Optimizing an antibody Fv against the ribonuclease P protein component

The target is the ribonuclease P protein component from Aquificota, possibly a single domain of it: METLKGKEIKNILSQPLPKVKTKTFIAIFKGNNLGFPRFAFIVSKKLSKKAVERNRAKRLLKEAIRKEYQFFENLSFDIVFIGRKFILNSKLQDVLKDIETFLKTLREKDEKIFNKSD
The starting design is an antibody Fv, with residues numbered sequentially along its heavy chain (H:) and light chain (L:): VH: DVQLQESGPSLVKPSQTLSLTCSVTGDPIKMQAWSWIRKFPGNRLEYMGYVQFLEPPVYNPSLKSRISITRDTSKNQYYLDLNSVTTEDTATYYCANLGGDYWGQGTLVTVSA VL: DIVLTQSPATLSVTPGNSVSLSCRASQSIDNYLHWYQQKSHESPRLLIKFASTRVSGIPSRFSGSGSGTDFTLSINSVETEDFGMYFCQQVYTQHHTFGGGTKLEIK

Modelled complex:
Amino acid sequence: METLKGKEIKNILSQPLPKVKTKTFIAIFKGNNLGFPRFAFIVSKKLSKKAVERNRAKRLLKEAIRKEYQFFENLSFDIVFIGRKFILNSKLQDVLKDIETFLKTLREKDEKIFNKSD
Amino acid sequence: DVQLQESGPSLVKPSQTLSLTCSVTGDPIKMQAWSWIRKFPGNRLEYMGYVQFLEPPVYNPSLKSRISITRDTSKNQYYLDLNSVTTEDTATYYCANLGGDYWGQGTLVTVSA
Amino acid sequence: DIVLTQSPATLSVTPGNSVSLSCRASQSIDNYLHWYQQKSHESPRLLIKFASTRVSGIPSRFSGSGSGTDFTLSINSVETEDFGMYFCQQVYTQHHTFGGGTKLEIK
Repeated sequence: METLKGKEIKNILSQPLPKVKTKTFIAIFKGNNLGFPRFAFIVSKKLSKKAVERNRAKRLLKEAIRKEYQFFENLSFDIVFIGRKFILNSKLQDVLKDIETFLKTLREKDEKIFNKSD
Repeated sequence: DVQLQESGPSLVKPSQTLSLTCSVTGDPIKMQAWSWIRKFPGNRLEYMGYVQFLEPPVYNPSLKSRISITRDTSKNQYYLDLNSVTTEDTATYYCANLGGDYWGQGTLVTVSA
Repeated sequence: DIVLTQSPATLSVTPGNSVSLSCRASQSIDNYLHWYQQKSHESPRLLIKFASTRVSGIPSRFSGSGSGTDFTLSINSVETEDFGMYFCQQVYTQHHTFGGGTKLEIK
């Protein structure tokens, strides 16, 4: 699993890019030309002042992506996951449901573009 | 175990459109980006372009508006159309994923009167 | 366009000896460079991604190094199956380009 560097994260966060909001996270994504995904996982101090809580939220996001990596591994996108308040009291299964929602949303967006072009 | 196979004509006349199909088999559940590359006589490789999920295709600027890369996800196929071909378009054409991990066998296309 | 210059054009080597192949970029591409091998009548095979990361299943005698503009593919103790063409590819921009190739042949 490849991760984004600080320069790349700043570039993504500074642009008006498409995003998908779920209960546990917001996903911001941008196409890359690499043939595989790169990830960043962000939990701000605004979400929680306790480092233990922020680190747990990051671990949940990372573990959820690691478990579902087979559905991401050939996407050519840089994806920034931003934890939302709900994640602080979530379990891995809650984050996995939101990953599934995210993937379904992306597939639906692609189908709309494909059908419109036909 | 993803497999790619090019198909299409082996001979095309100048000024016609070269049309190729890449058929993808194996694990079709993955959302992927797909490219076309060609190898000229003399072993020079040229990256022609790619198409991916959610985004418009990216084309080599040297091919200008002559190239079109499209996909049909229901058939697990993607396509190359190269318009107004000349003898300089004679090459072995490969389909591959964008990451370069999977390549088709290649198909020789000769452009000749 | 980012130009990749490979040298030498042809490299003759006796099996068992080691070689280094050069790829130079016309501008910095960080580590966004891949190496491919192509044997006669075969499709290209990805060896090294991002300058130095060996692809799973590639023998350890292959290694890559460099960043910025200067990149090297090293083959320690060349074997007879290693003869063929070697290409570098930049993936720094969406307009990917290949080097002109190096032919590795038996001395």
The structures and binding outcomes described here all come from computation, and none has been measured in the laboratory.

The first variant carries the mutation H:Q32H, in CDR-H1. Predicted binding is improved, so H:H32 enters the running best. In the starting design, H:Q32 only rests against target N74, a polar residue in a loop. The histidine keeps that contact and adds a hydrogen bond to N74. A plausible reason for the gain is this extra polar interaction with a polar partner. It comes despite the loss of a contact between L:Q94 and target N33.

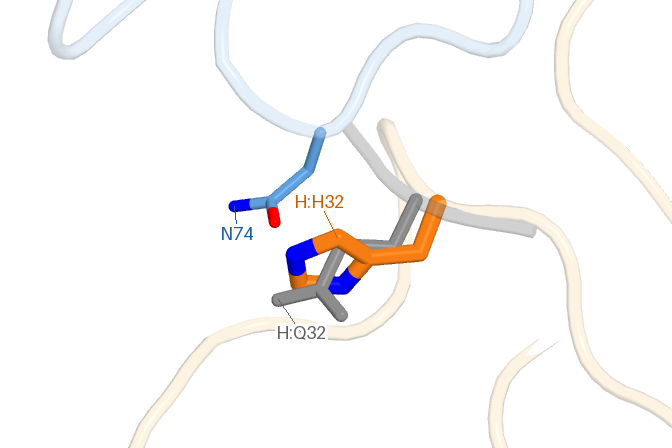
Close-up of H:Q32H with target residue N74; the old side chain is gray, the new one orange and the target's residue blue. Each close-up shows one of several predicted models, with close polar atoms joined by dashes; the text goes by what most predictions agree on, which may be fewer bonds.

The next variant makes the mutation H:L54I in CDR-H2, on top of H:H32. Predicted affinity is essentially unchanged, and the running best keeps H:L54. Leucine here lies against target F77, at the end of a strand, and against L106, K109 and D110 on a helix, while its backbone hydrogen-bonds to D110. Isoleucine makes every one of these contacts too. The two side chains are equally hydrophobic and of the same size, which probably explains why the exchange is neutral in this setting.

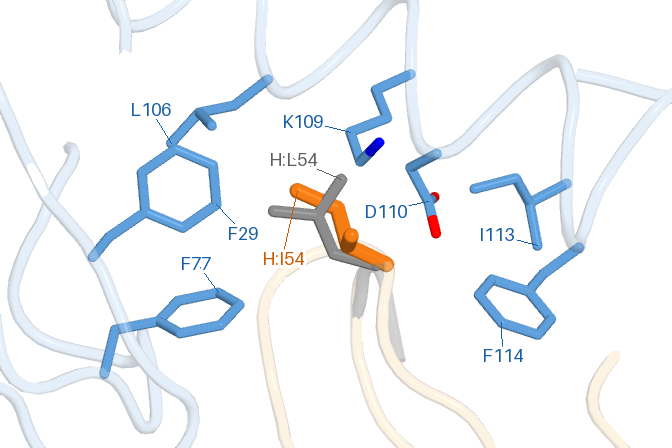
Close-up of H:L54I in the design carrying H:E55, with target residues F29, F77, L106, K109, D110, I113 and F114.

Position 32 of the heavy chain is then revisited with H:H32Y. This mutation is predicted to diminish binding, and histidine stays. The listed contacts do not explain why: tyrosine still hydrogen-bonds to target N74 and still lies against it, and nearby H:Q52 even gains a contact with target F77. The lesson is a cautious one. A hydrogen bond to N74 may help, but having it does not make every side chain at this position equivalent.

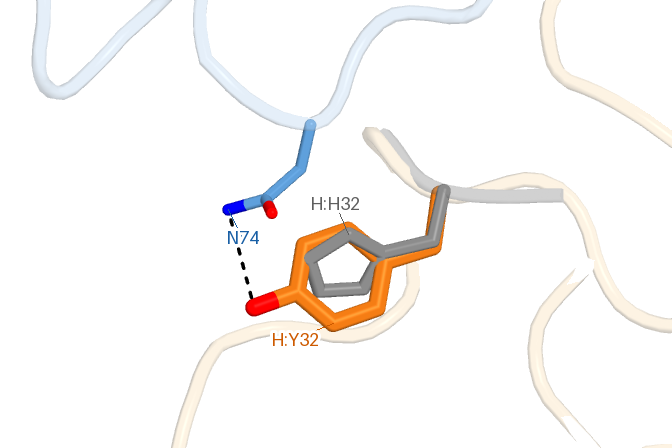
Close-up of H:H32Y with target residue N74.

In the following variant the mutation is H:E55F, at the next position along CDR-H2 from H:L54. It is predicted to boost binding, and H:F55 joins H:H32 in the running best. The original glutamate hydrogen-bonds to the backbone of target G31 and touches F77. Phenylalanine gives up that hydrogen bond but spreads over P18, F29, K30, G31 and F77, a largely hydrophobic patch formed by a loop and neighboring strands. Exchanging a charged side chain for a large aromatic one likely suits this surface better. Around it, H:F53 gains a contact with F77, while H:L54 loses its contact with L106.

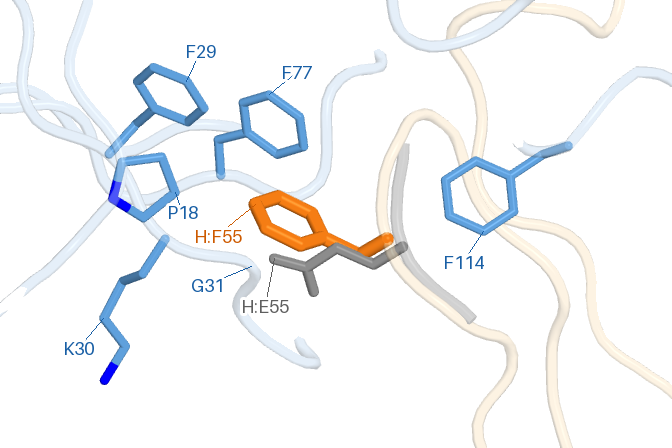
Close-up of H:E55F with target residues P18, F29, K30, G31, F77 and F114.

H:F55V tests a much smaller hydrophobic residue at the same place. The mutation is predicted to be severely damaging, and phenylalanine is retained. Valine loses all five of the contacts made by the aromatic ring and merely grazes target F114, on the helix. The probable reason is size, since valine is hydrophobic but too small to cover the patch. Elsewhere, H:R71 picks up a contact with F114, and L:H96 loses its side-chain hydrogen bond to target N33, so the disturbance reaches beyond the mutated position.

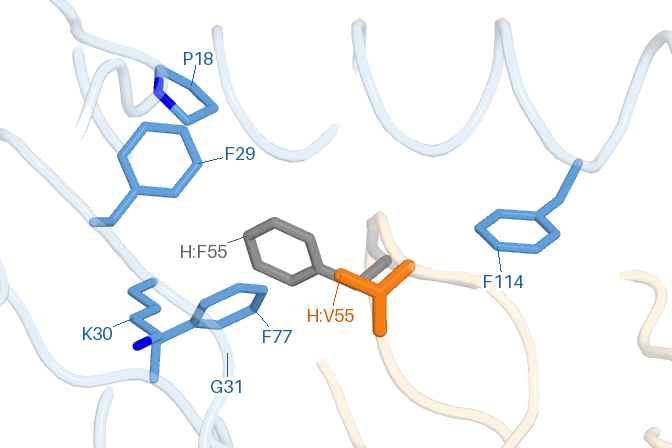
Close-up of H:F55V with target residues P18, F29, K30, G31, F77 and F114.

H:F55W goes the other way, to a larger aromatic side chain. Predicted binding is weaker, and the running best does not change. Tryptophan touches the same five target residues as phenylalanine, P18, F29, K30, G31 and F77, and H:L54 even recovers its contact with target L106. The contacts therefore give no clear account of the loss. The added bulk may fit this site less comfortably, but that remains a guess.

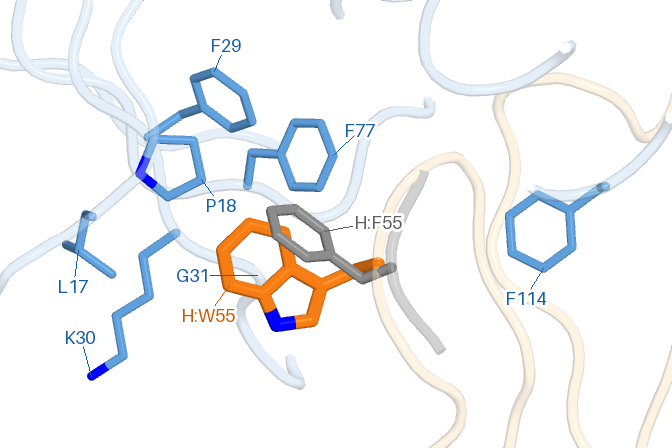
Close-up of H:F55W with target residues L17, P18, F29, K30, G31, F77 and F114.

Attention shifts to the light chain with L:Y32R, in CDR-L1. Predicted affinity decreases, so L:Y32 is kept. The tyrosine hydrogen-bonds to target E8, on a helix, and to R38, on a strand, and it also rests against L34. Arginine makes none of these contacts and places its positive charge near the positive charge of R38. Repulsion between like charges is a likely contributor. Three other contacts vanish as well: H:Y50 with N33, L:V91 with L34, and the side-chain hydrogen bond from L:H96 to N33.

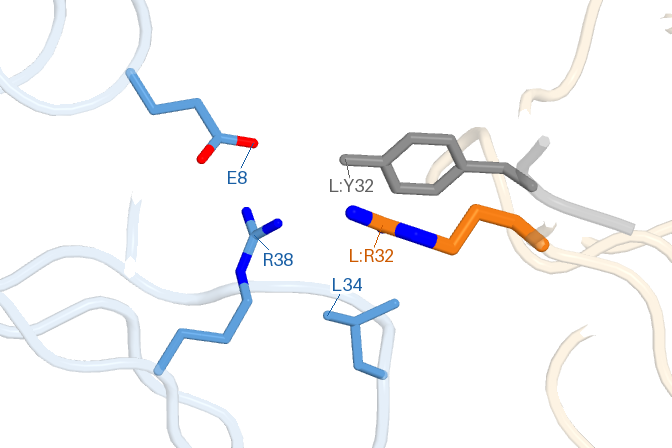
Close-up of L:Y32R with target residues E8, L34 and R38.

L:Y32W keeps an aromatic ring at that position. It too is predicted to diminish binding, and tyrosine remains in the running best. Tryptophan still covers target L34 and now lies against R38, but the hydrogen bonds to E8 and R38 are both gone. An aromatic surface alone seems not to be enough here; the polar hydroxyl of tyrosine probably matters, since it lets one side chain serve both the hydrophobic and the charged neighbors. H:Y50 also loses its contact with N33.

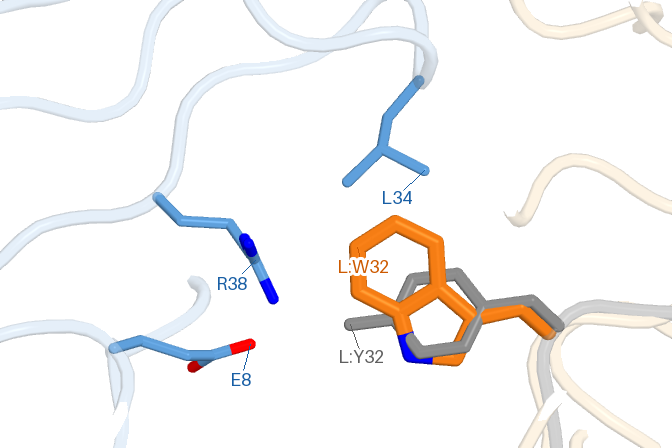
Close-up of L:Y32W with target residues E8, L34 and R38.

H:L54I now returns, this time in a design that carries H:F55 beside it instead of glutamate. Here the mutation is predicted to be advantageous, and H:I54 is carried forward with H:H32 and H:F55. Next to H:F55, leucine touches target F29, F77, K109 and D110. Isoleucine gives up F29 but regains L106, and its backbone hydrogen bond to D110 persists. H:K30 also gains a contact with D110, an oppositely charged residue. These small shifts may account for the gain, though the contacts cannot say which matters most. The same exchange was neutral beside H:E55, so its value appears to depend on its neighbor.

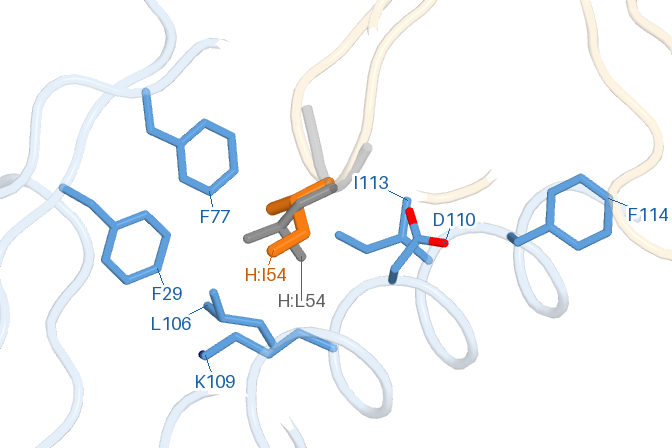
Close-up of H:L54I in the design carrying H:F55, with target residues F29, F77, L106, K109, D110, I113 and F114.

CDR-H3 is examined through H:L98Y. Predicted binding is far weaker, and leucine stays. In the running best, H:L98 nestles against target N33, L34 and G35, in a loop at the center of the contacts made by both chains. With tyrosine, the model no longer places the binder on the target with any confidence, so there are no new contacts to interpret. One reasonable inference is that the larger, more polar side chain does not fit where leucine sat.

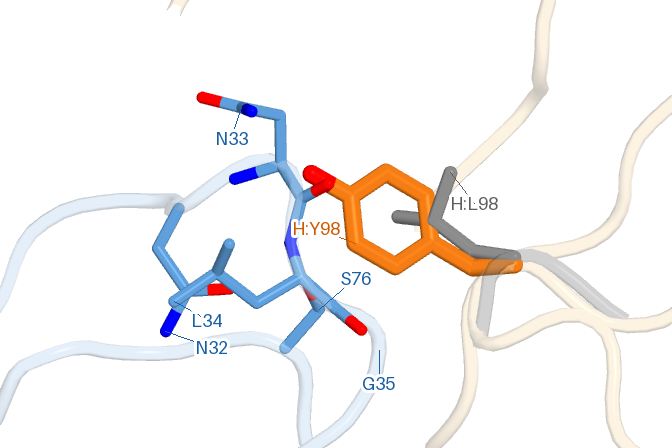
Close-up of H:L98Y, with the variant laid onto the earlier design's pose, and target residues N32, N33, L34, G35 and S76.

H:H32R brings a longer, positively charged side chain to the CDR-H1 position facing target N74. Predicted binding is about the same, and histidine is kept. Arginine preserves both the hydrogen bond to N74 and the contact with it, which fits a neutral result. Tyrosine, however, preserved them too and fared worse, so these contacts cannot be the whole story.

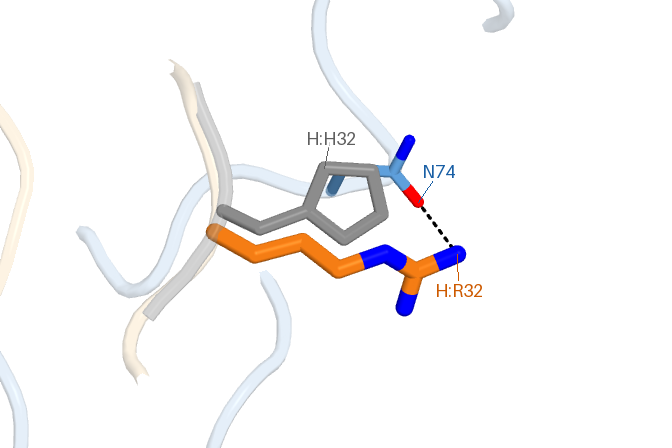
Close-up of H:H32R with target residue N74.

L:F50M, in CDR-L2, trades an aromatic side chain for a flexible hydrophobic one. The mutation is predicted to be tolerated without gain, and L:F50 stays. Phenylalanine rests on target L34 and F36; methionine keeps F36 but loses L34. The side-chain hydrogen bond from L:H96 to N33 also disappears. Since methionine is still sizable and hydrophobic, it probably preserves enough of the original character to compensate.

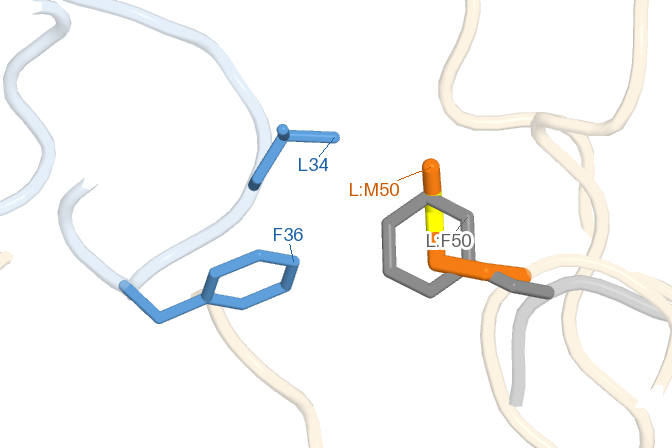
Close-up of L:F50M with target residues L34 and F36.

H:D27E lengthens an acidic side chain at the edge of CDR-H1. Predicted affinity stays level, and aspartate is retained. H:D27 has only a marginal contact with target N74. Glutamate reaches far enough to hydrogen-bond to N74, but it also brings its negative charge close to that of target E73. The favorable and unfavorable effects may roughly cancel.

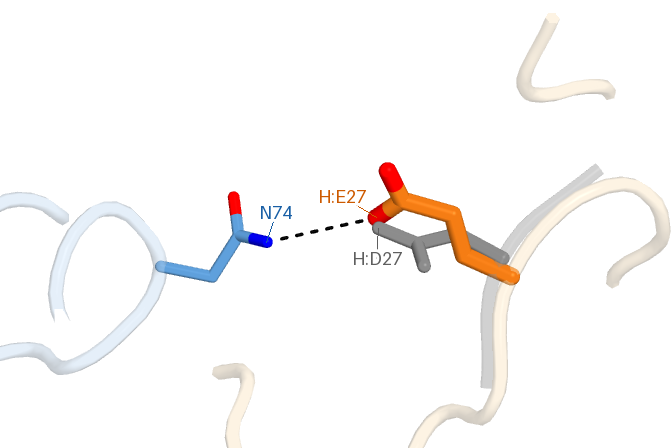
Close-up of H:D27E with target residue N74.

With H:F55Y, the aromatic ring at position 55 gains a hydroxyl group. Predicted binding is greatly reduced, and phenylalanine holds its place. Tyrosine still touches target K30, G31 and F77 and adds a hydrogen bond to the backbone of G31, but it loses P18 and F29. At the same time, H:K30 loses its contact with D110 and its salt bridge with E111. A polar group is probably a poor match for this mostly hydrophobic patch, and the new hydrogen bond does not make up for what is lost.

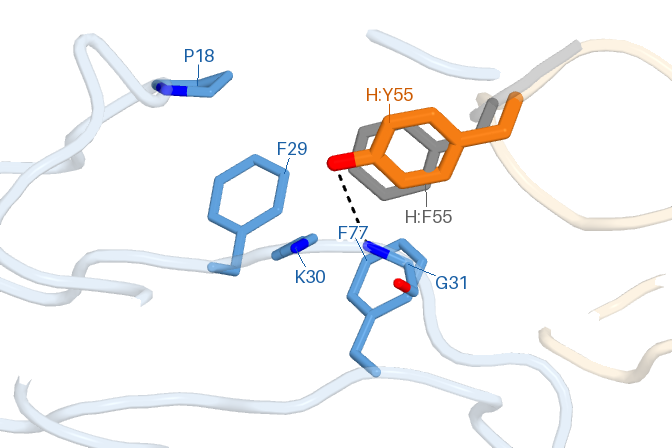
Close-up of H:F55Y with target residues P18, F29, K30, G31 and F77.

H:L98I makes a much gentler change in CDR-H3 than tyrosine did. Predicted binding is unchanged, and leucine remains. Isoleucine still rests against target N33 but loses L34 and G35. That the result holds steady despite fewer contacts suggests that a hydrophobic side chain of this size is the main requirement at the position.

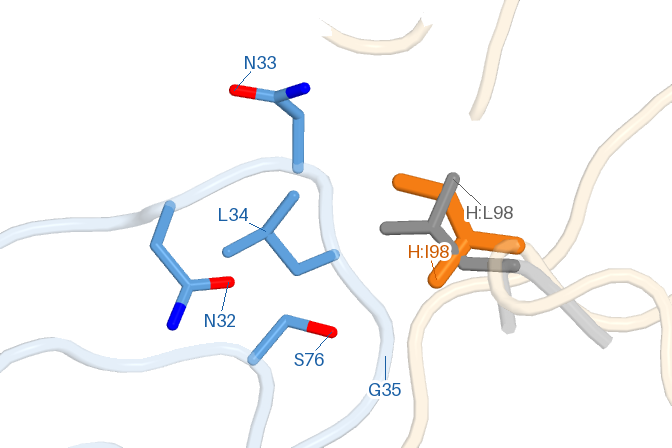
Close-up of H:L98I with target residues N32, N33, L34, G35 and S76.

L:H96S shortens a side chain in CDR-L3. This is predicted to be damaging, and the running best keeps L:H96. The histidine lies against target N33 and hydrogen-bonds to both its side chain and its backbone. Serine makes no lasting contact with the target, most likely because it is too small to reach. Two further contacts are lost, H:K30 with D110 and L:V91 with L34.

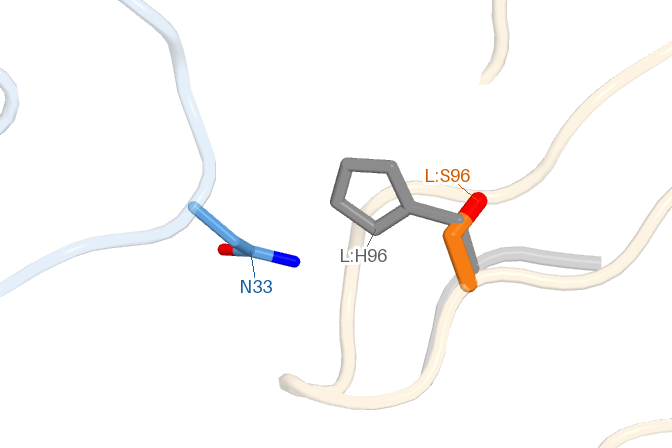
Close-up of L:H96S with target residue N33.

H:F53R replaces an aromatic residue of CDR-H2 with a charged one. Predicted binding falls sharply, and phenylalanine stays. H:F53 covers target L75, F77, L106, R107 and D110. Arginine forms a salt bridge with D110 but abandons the other four. Losing that hydrophobic coverage probably costs more than the salt bridge returns, and arginine's charge also sits poorly in a region containing target R107. Nearby, H:K30 loses D110, H:M31 loses L75 and H:H32 loses its hydrogen bond to N74, while L:Q94 gains a contact with N33.

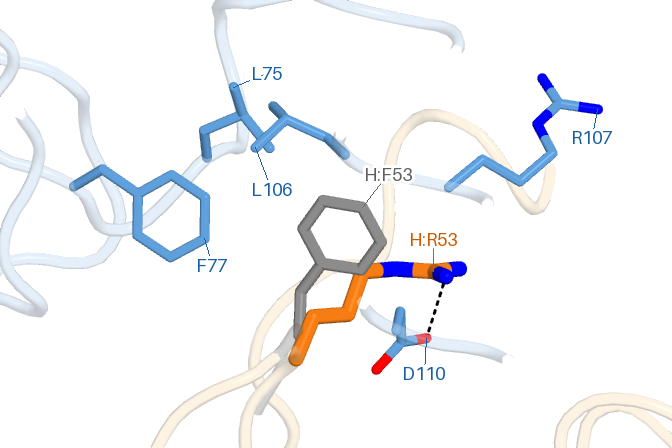
Close-up of H:F53R with target residues L75, F77, L106, R107 and D110.

The overall best design is therefore the starting Fv with H:Q32H, H:L54I and H:E55F, and its predicted binding is far stronger than that of the start: VH: DVQLQESGPSLVKPSQTLSLTCSVTGDPIKMHAWSWIRKFPGNRLEYMGYVQFIFPPVYNPSLKSRISITRDTSKNQYYLDLNSVTTEDTATYYCANLGGDYWGQGTLVTVSA VL: DIVLTQSPATLSVTPGNSVSLSCRASQSIDNYLHWYQQKSHESPRLLIKFASTRVSGIPSRFSGSGSGTDFTLSINSVETEDFGMYFCQQVYTQHHTFGGGTKLEIK

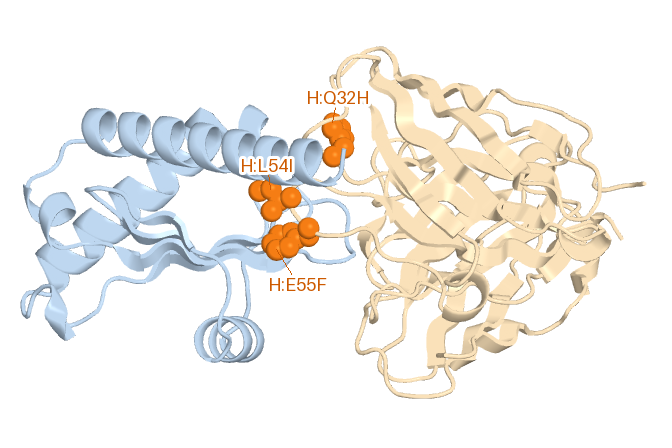
The whole final complex, with the target in pale blue, the binder in pale orange and the side chains that differ from the start as orange spheres.

What this target wants, according to the predictions, is a hydrophobic CDR-H2 set between its strands and its C-terminal helix. Position H:55 favors phenylalanine over P18, F29, K30, G31 and F77; valine, tyrosine and tryptophan all do worse there, as does the original glutamate. H:53 favors a large aromatic side chain, and arginine is best avoided despite its salt bridge with D110. H:54 accepts leucine or isoleucine, with isoleucine preferred once phenylalanine is at H:55.

Around the loop from N32 to F36, the predictions favor a medium-sized hydrophobic residue at H:98, either leucine or isoleucine, and not tyrosine. L:50 takes phenylalanine or methionine. L:32 is best as tyrosine, which combines an aromatic ring with hydrogen bonds to E8 and R38; a positive charge near R38 is a poor choice. L:96 needs a side chain long enough to hydrogen-bond to N33, as histidine does and serine does not.

Facing N74, H:32 favors histidine or arginine over tyrosine, for reasons the contacts leave open. H:27 gains nothing from a longer acidic side chain close to E73. Across the interface, the predictions favor filling the hydrophobic patches with side chains of the right size, and they warn against giving up that coverage for a single new polar contact.